# Designing a Minibinder Against an Oscillospiraceae N-Acetyltransferase

A tyrosine with an arginine right beside it is the most distinctive feature of this site, offering a flat aromatic face next to a positive charge. The target is an N-acetyltransferase from Oscillospiraceae, and the binder is a small helical protein whose first two helices lie against helical parts of the target. Every structure and every binding outcome here is computed from predictions; nothing has been measured.

Target sequence: MQIREYQPQDLEKTAALWLTSTIKAHPFIPEEYWLRAYREVYHRWLPGAVTLLADVDGEIEGFLSFTAPGEIGALFAGPSCQGKGHGTALLNAAKERFAHLKLSVYAENTRAVGFYEKNGFSLQEERIDEATDQREFVMSWHR

Starting binder sequence: SEEKVKKFYEFMVRIARAFLDALANAKSPEKRERLKKEFLDIFFEFAKDRGLSEEEIEEVRELMLEFFRENEF

The predicted pose of the binder on its target:
Amino acid sequence: MQIREYQPQDLEKTAALWLTSTIKAHPFIPEEYWLRAYREVYHRWLPGAVTLLADVDGEIEGFLSFTAPGEIGALFAGPSCQGKGHGTALLNAAKERFAHLKLSVYAENTRAVGFYEKNGFSLQEERIDEATDQREFVMSWHR
Amino acid sequence: SEEKVKKFYEFMVRIARAFLDALANAKSPEKRERLKKEFLDIFFEFAKDRGLSEEEIEEVRELMLEFFRENEF
Repeated sequence: MQIREYQPQDLEKTAALWLTSTIKAHPFIPEEYWLRAYREVYHRWLPGAVTLLADVDGEIEGFLSFTAPGEIGALFAGPSCQGKGHGTALLNAAKERFAHLKLSVYAENTRAVGFYEKNGFSLQEERIDEATDQREFVMSWHR
Repeated sequence: SEEKVKKFYEFMVRIARAFLDALANAKSPEKRERLKKEFLDIFFEFAKDRGLSEEEIEEVRELMLEFFRENEF
């Protein structure tokens, strides 16, 4: 496994991984929400983000995207590689870049919340995501 | 062109896998119709973005129908 920087030619594979991963991670949100969001992710969000990839022999098996310095907008490991340490490796790479990290995660995504807590993140705030009417946790980590 | 059709088909198959997963979990006819509408919106929007002609669009549509039959959709 190699952590490498996203390049424009990675767009289609990364966007597809985002779509499949986010649908599976969020059974409490209608799948059509994510299908509708795919166009914005493909055209603007991914091209405008700074993204790290977990590359295994030419396959993208995970990614982490920053929407601003120290602000994680997405972190996913592929469905077949959950529990293989790709998420931790990506998160450790983010910790090497920034002394402070911040993210939002849906409260109902208990696996992700537990993962961030295990990796030294702590709850800072709760809010309602108006687009989905779901509770979100704002979590942060400091070196 | 033949290359444009092939590349667009390959692109759409990646999205189609997520769509099929969502359909398999859909519990109501209304949800299935909403999912189908979103997939079709993606298909036509990206076909336009890539400059496919009406003939090329129909060609990819036929390939996608075959893809869906193979997955017993």

The tyrosine is the target's Tyr38 and its neighbor is Arg39. Around them lie more aromatics (Tyr42, His43), acids (Glu12, Glu31, Glu32), bases (Lys13, Lys24, Arg36) and a greasy patch that includes Leu19 and Leu35. In the starting model, the binder's Phe46 covers Tyr38, Arg39, Tyr42 and His43, while its charged residues pair with target charges around the edge. Each variant below is compared with the incumbent, the best design so far.

## Lys31 to Glu

Lys31, on the binder's second helix, forms a salt bridge with the target's Glu31. The mutation reverses its charge. Predicted affinity for the Lys31 to Glu variant goes down, and the incumbent stays. The model gives no reliable placement for the new side chain, but an acid facing the target's Glu31 and Glu32 probably meets repulsion where there was attraction.

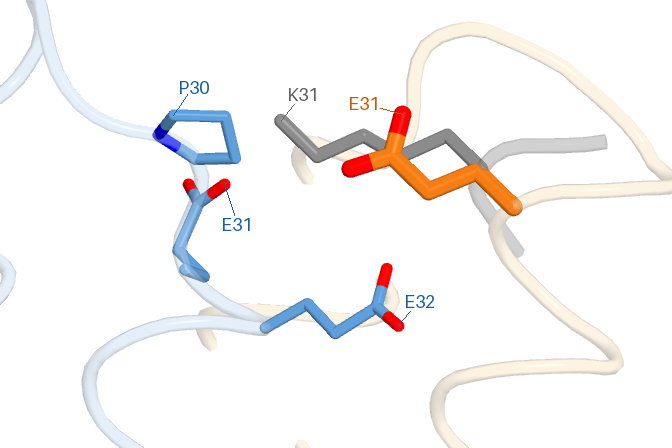
Close-up of Lys31 to Glu, with the old side chain in gray, the new one in orange and the target's Pro30, Glu31 and Glu32 in blue. Here and below, any dashes link polar atoms that lie close in one sampled model; the discussion ignores those that don't recur across predictions.

## Glu38 to Lys

The binder's Glu38, also on helix 2, packs against the target's Glu32, Leu35 and Arg36 and forms salt bridges with Arg36 and Arg39. Against the incumbent, the Glu38 to Lys variant loses on predicted affinity by a wide margin, so it is dropped. Its pose is too uncertain to read contacts from. The likely problem is charge: a lysine here faces two arginines.

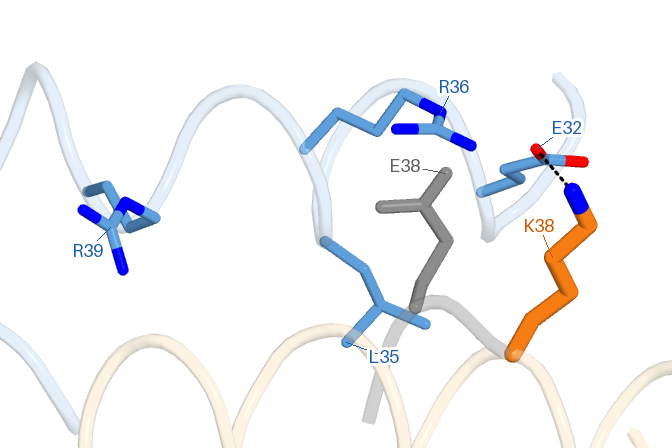
Close-up of Glu38 to Lys beside the target's Glu32, Leu35, Arg36 and Arg39.

## Glu38 to Asp

The same glutamate, with the same contacts, now becomes aspartate, which keeps the negative charge on a shorter side chain. Seemingly, the variant's predicted affinity for the target is lower than the incumbent's, though the drop is smaller than with lysine. The incumbent stays. Again there is no dependable pose; the shorter side chain may simply reach the target's arginines less well.

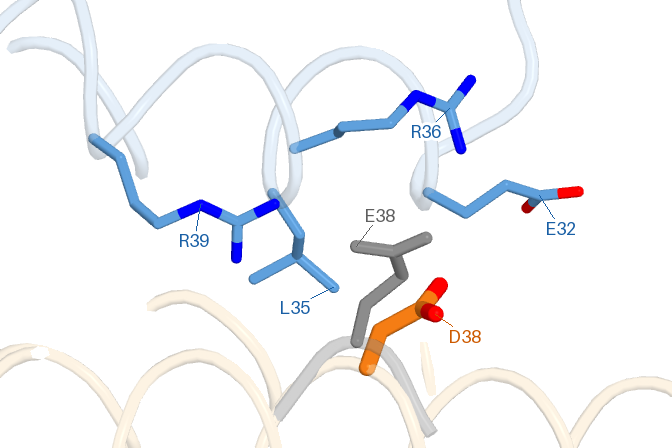
Close-up of Glu38 to Asp, with the variant laid onto the earlier design's pose, near the target's Glu32, Leu35, Arg36 and Arg39.

## Asp21 to Gln

Asp21, on the binder's first helix, comes near the target's Lys24 without making a firm contact. After Asp21 to Gln, the binder is predicted to hold on to the target much more tightly than the incumbent does, and this variant becomes the new incumbent. Gln21 sits loosely near the target's Thr20, Ile23 and Lys24, and the binder's Lys31 now also packs against and pairs with Glu32. Glutamine's extra length and neutral polarity may suit this mixed patch, but these contacts don't account for so large a gain.

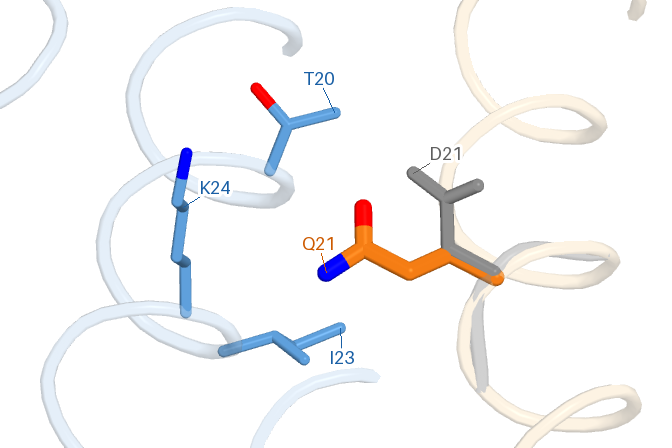
Close-up of Asp21 to Gln near the target's Thr20, Ile23 and Lys24.

## Ile15 to Val

Ile15, on helix 1, packs against the target's Tyr38. The mutation trims it by one carbon. Predicted affinity for the Ile15 to Val variant goes up, and it is carried forward. Val15 still packs against Tyr38, so the contact is kept rather than replaced. A slightly smaller side chain may fit the ring with less crowding.

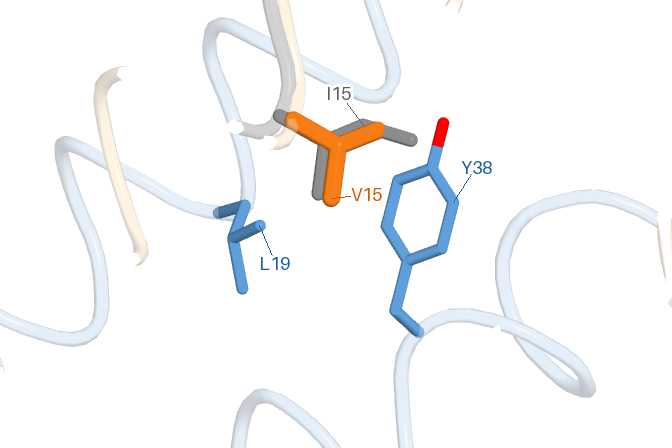
Close-up of Ile15 to Val beside the target's Leu19 and Tyr38.

## Ala22 to Gly with Glu45 to Ala

Two mutations arrive together. Ala22, on helix 1, packs against the target's Glu31. Glu45, on helix 2, packs against and pairs with Arg39 and hydrogen-bonds to His43. Against the incumbent, the double variant wins on predicted affinity and takes its place.

Gly22 lies loosely near Thr20, Ile23 and Lys24, while Ala45 still packs against Arg39. Elsewhere, the binder's Arg14 leaves the like-charged Lys13 and forms a salt bridge with the target's Glu12. Ala18 gains packing on Ala16 and a hydrogen bond from its backbone to Thr20, though Phe11 loses Tyr38. Arg14's better charge match may help outweigh the lost Glu45 salt bridge, but the two mutations' effects can't be separated.

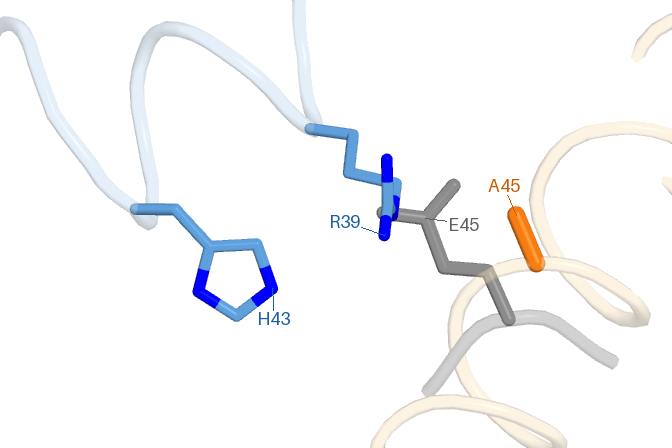
Close-up of Glu45 to Ala near the target's Arg39 and His43.

## Arg14 to Leu

Arg14, on helix 1, now packs against the target's Glu12 and Ala16 and pairs with Glu12. Seemingly, the Arg14 to Leu variant's predicted affinity is far lower than the incumbent's, and it goes no further. No trustworthy pose emerges. Leucine could still offer grease to Ala16, but it can't answer the charge on Glu12, which probably matters more.

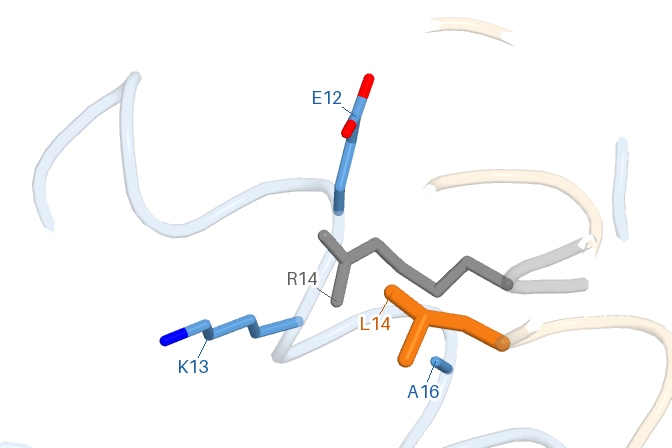
Close-up of Arg14 to Leu beside the target's Glu12, Lys13 and Ala16.

## Arg50 to Val

Arg50, toward the end of helix 2, hydrogen-bonds to the target's Tyr42. After Arg50 to Val, the binder is predicted to hold on to the target far more loosely than the incumbent does, so the incumbent remains. The new pose is unreliable. Valine's side chain can't hydrogen-bond at all, which leaves Tyr42 without that partner and offers a plausible reason for the loss.

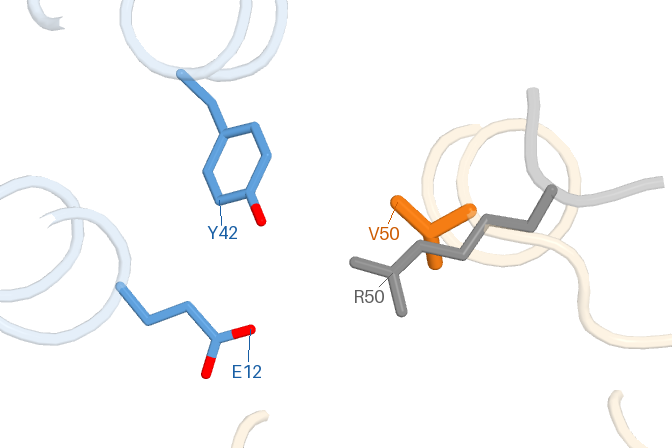
Close-up of Arg50 to Val beside the target's Glu12 and Tyr42.

## Lys7 to Glu with Arg14 to Leu

Arg14 to Leu returns, joined by a charge reversal at Lys7, a helix 1 residue with no steady contact to the target. Arg14 still packs against Glu12 and Ala16 and pairs with Glu12. Predicted affinity for the double variant goes down sharply, and the incumbent stays. The pose is again unclear. Losing Arg14 is enough to expect this result, so the effect of Lys7 to Glu stays unknown.

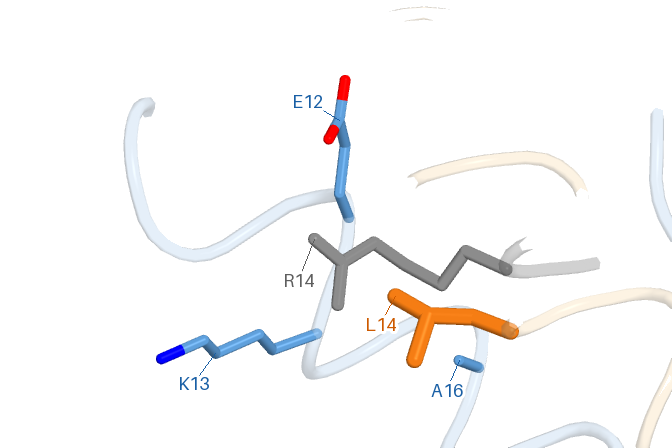
Close-up of Arg14 to Leu, from the variant that also carries Lys7 to Glu, near the target's Glu12, Lys13 and Ala16.

## Arg14 to Leu with Phe46 to Met

Here Arg14 to Leu is paired with a mutation at Phe46, the helix 2 aromatic that covers the target's Tyr38, Arg39, Tyr42 and His43. Arg14's contacts are again Glu12 and Ala16. Against the incumbent, this variant loses heavily on predicted affinity and is set aside. Neither new side chain has a dependable placement. The arginine mutation alone predicts a large loss, so this pair says little about methionine.

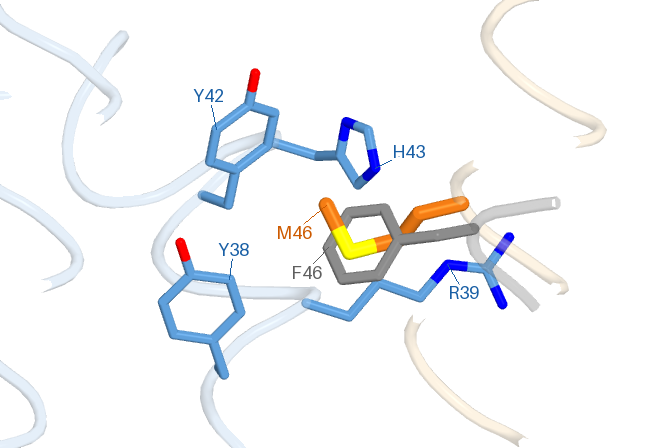
Close-up of Phe46 to Met, from the variant that also carries Arg14 to Leu, near the target's Tyr38, Arg39, Tyr42 and His43.

## Ile42 to Leu

Ile42, on helix 2, packs against the target's Leu35. Seemingly, the Ile42 to Leu variant's predicted affinity is about the same as the incumbent's, and the incumbent is kept. Leu42 packs against Tyr38 and Arg39 instead. One greasy side chain replaces another of equal size, so trading one set of neighbors for another may roughly balance out.

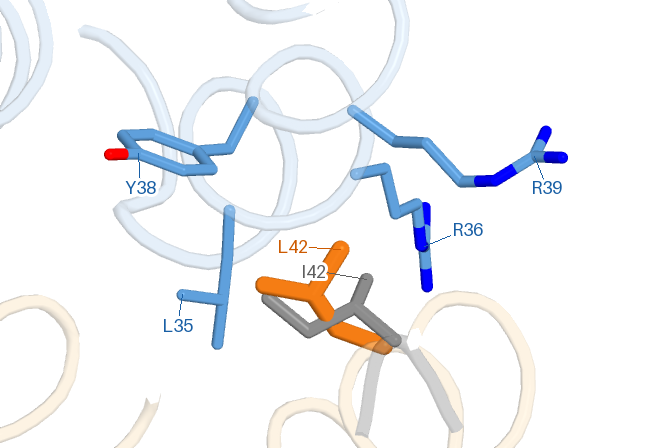
Close-up of Ile42 to Leu near the target's Leu35, Arg36, Tyr38 and Arg39.

## Phe46 to Met

Now the mutation at Phe46 stands alone, replacing the ring over Tyr38, Arg39, Tyr42 and His43 with a flexible chain. After Phe46 to Met, the binder is predicted to hold on to the target much more loosely than the incumbent does, and the change is not kept. Met46 still reaches Tyr38, Arg39 and Tyr42 but loses His43. Arg14 no longer packs against Glu12 or Ala16, and Val15 leaves Tyr38; new packing by Ile42 on Arg36 and Phe43 on Tyr38 doesn't compensate. Methionine is greasy but not aromatic, probably a poorer match for this ring-rich patch.

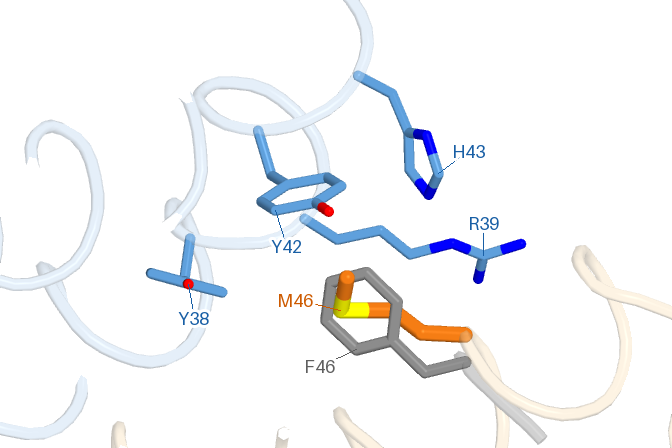
Close-up of Phe46 to Met beside the target's Tyr38, Arg39, Tyr42 and His43.

## Glu38 to Val

In the incumbent, the binder's Glu38 packs against the target's Glu32 and pairs with Arg36. Predicted affinity for the Glu38 to Val variant stays about the same, so the incumbent holds its place. Val38 packs against Glu32, Leu35 and Arg36, while Arg14 loses its packing on Ala16. Greasy contact, notably with Leu35, may make up for the missing salt bridge.

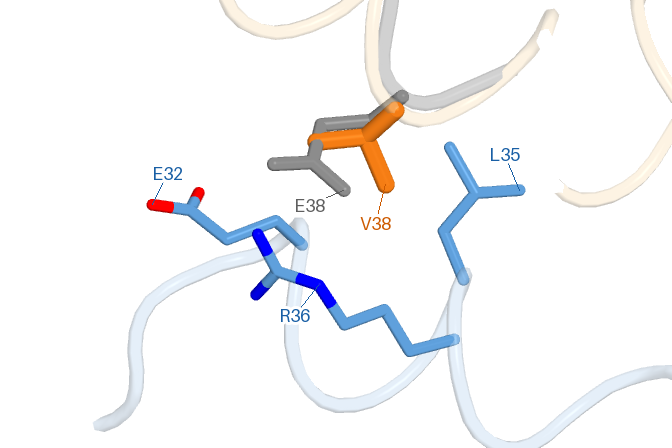
Close-up of Glu38 to Val near the target's Glu32, Leu35 and Arg36.

## Gln21 to Asn with Arg61 to Lys

Gln21 hovers near the target's Thr20 and Lys24; Arg61, on the third helix, has no steady contact with the target. The mutations shorten the first and swap one base for another at the second. Against the incumbent, the double variant loses on predicted affinity by a large margin and is dropped. The whole pose shifts: Asn21 and Lys61 both lack steady contacts, Arg14 loses Glu12, and Ala18 loses Ala16. Those losses fit the weaker prediction, but which mutation causes them is unresolved.

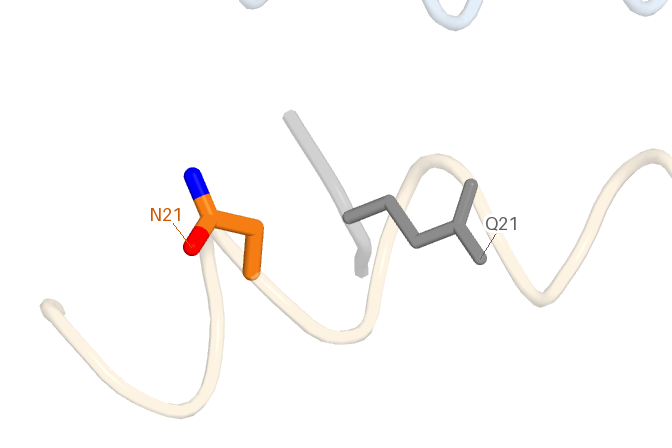
Close-up of Gln21 to Asn, with the old binder laid onto the new pose and no target residue close enough to be drawn.

## Ala24 to Pro

Ala24 sits in the loop between the binder's first two helices, with no steady contact to the target. Seemingly, the Ala24 to Pro variant's predicted affinity is far lower than the incumbent's, and the incumbent stays. Pro24 only approaches Glu31. Ile42 gains Arg36 and Phe43 gains Tyr38, but Ala45 loses Arg39. Proline restricts the backbone, so it may disturb how the two helices are held together; the contacts alone don't explain the size of the drop.

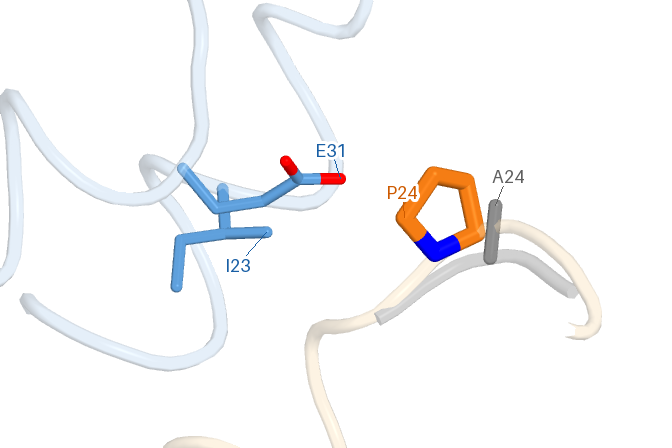
Close-up of Ala24 to Pro near the target's Ile23 and Glu31.

## Phe44 to Tyr

Phe44 is on helix 2 but has no steady contact with the target. The mutation adds a single hydroxyl to its ring. After Phe44 to Tyr, the binder is predicted to hold on to the target far more loosely than the incumbent does, and the mutation is discarded. Tyr44 doesn't touch the target either, so the interface offers no explanation. Perhaps the added polar group disturbs the binder's own packing.

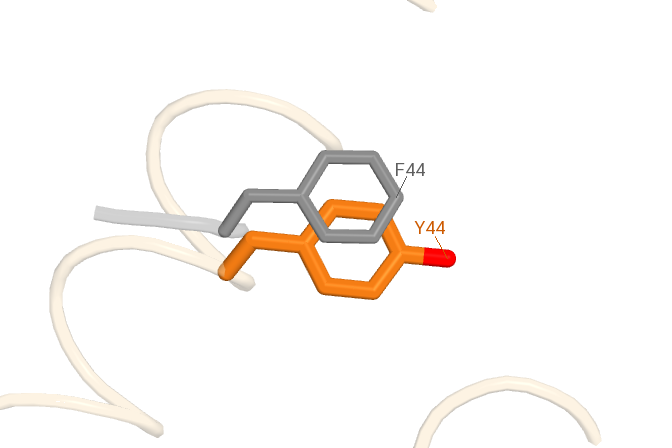
Close-up of Phe44 to Tyr, with no target residue close enough to be drawn.

## Glu38 to Val with Ile42 to Leu

This variant combines two helix 2 mutations already seen singly. Glu38 packs against the target's Glu32 and pairs with Arg36; Ile42 packs against Leu35. Against the incumbent, the pair about ties on predicted affinity, and the incumbent stays. Val38 packs against Glu32, Leu35 and Arg36, and Leu42 against Leu35, Tyr38 and Arg39. Meanwhile Arg14 loses Ala16 and Phe19 loses Glu31. The added greasy contact may be offset by these losses and the missing salt bridge.

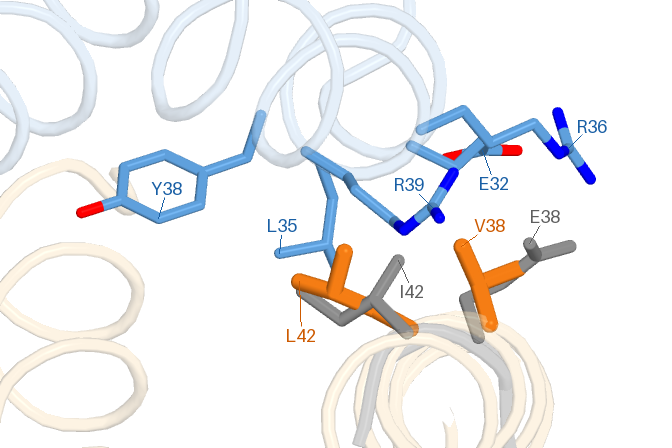
Close-up of Glu38 to Val and Ile42 to Leu near the target's Glu32, Leu35, Arg36, Tyr38 and Arg39.

## The best design

The overall best is the variant that adds Ala22 to Gly and Glu45 to Ala on top of Asp21 to Gln and Ile15 to Val. Its predicted affinity is far higher than the starting design's.

Final binder sequence: SEEKVKKFYEFMVRVARAFLQGLANAKSPEKRERLKKEFLDIFFAFAKDRGLSEEEIEEVRELMLEFFRENEF

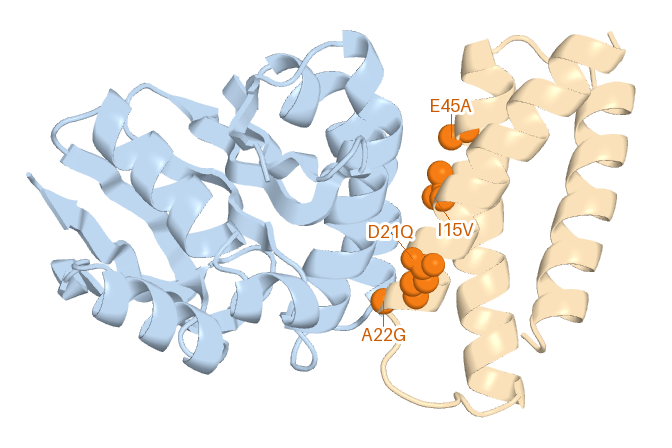
The whole final complex, with the target in pale blue, the binder in pale orange and the side chains that differ from the start shown as orange spheres.

## What this target wants from a binder

The predictions favor an aromatic anchor at binder position 46, where phenylalanine covers the target's Tyr38, Arg39, Tyr42 and His43 and methionine does markedly worse. They also favor arginine at position 14, facing Glu12, and at position 50, beside Tyr42; the greasy replacements tried there cost a great deal.

Charge should complement the target's. Position 31 favors lysine over glutamate, near Glu31 and Glu32. Position 38, near Arg36, disfavors lysine most, but it doesn't demand an acid: valine about matches glutamate, while aspartate falls short. Position 42 accepts isoleucine or leucine.

Close to the target, small adjustments count. Valine beats isoleucine at position 15, against Tyr38, and glutamine beats aspartate at position 21. Asparagine at 21 looks risky, though it was tried only alongside a change at 61. Glycine at 22 and alanine at 45 help as a pair, with their separate contributions unknown.

Finally, residues that don't touch the target still matter. The predictions advise against proline at loop position 24 and tyrosine at position 44, perhaps because both disturb the scaffold that presents the interface.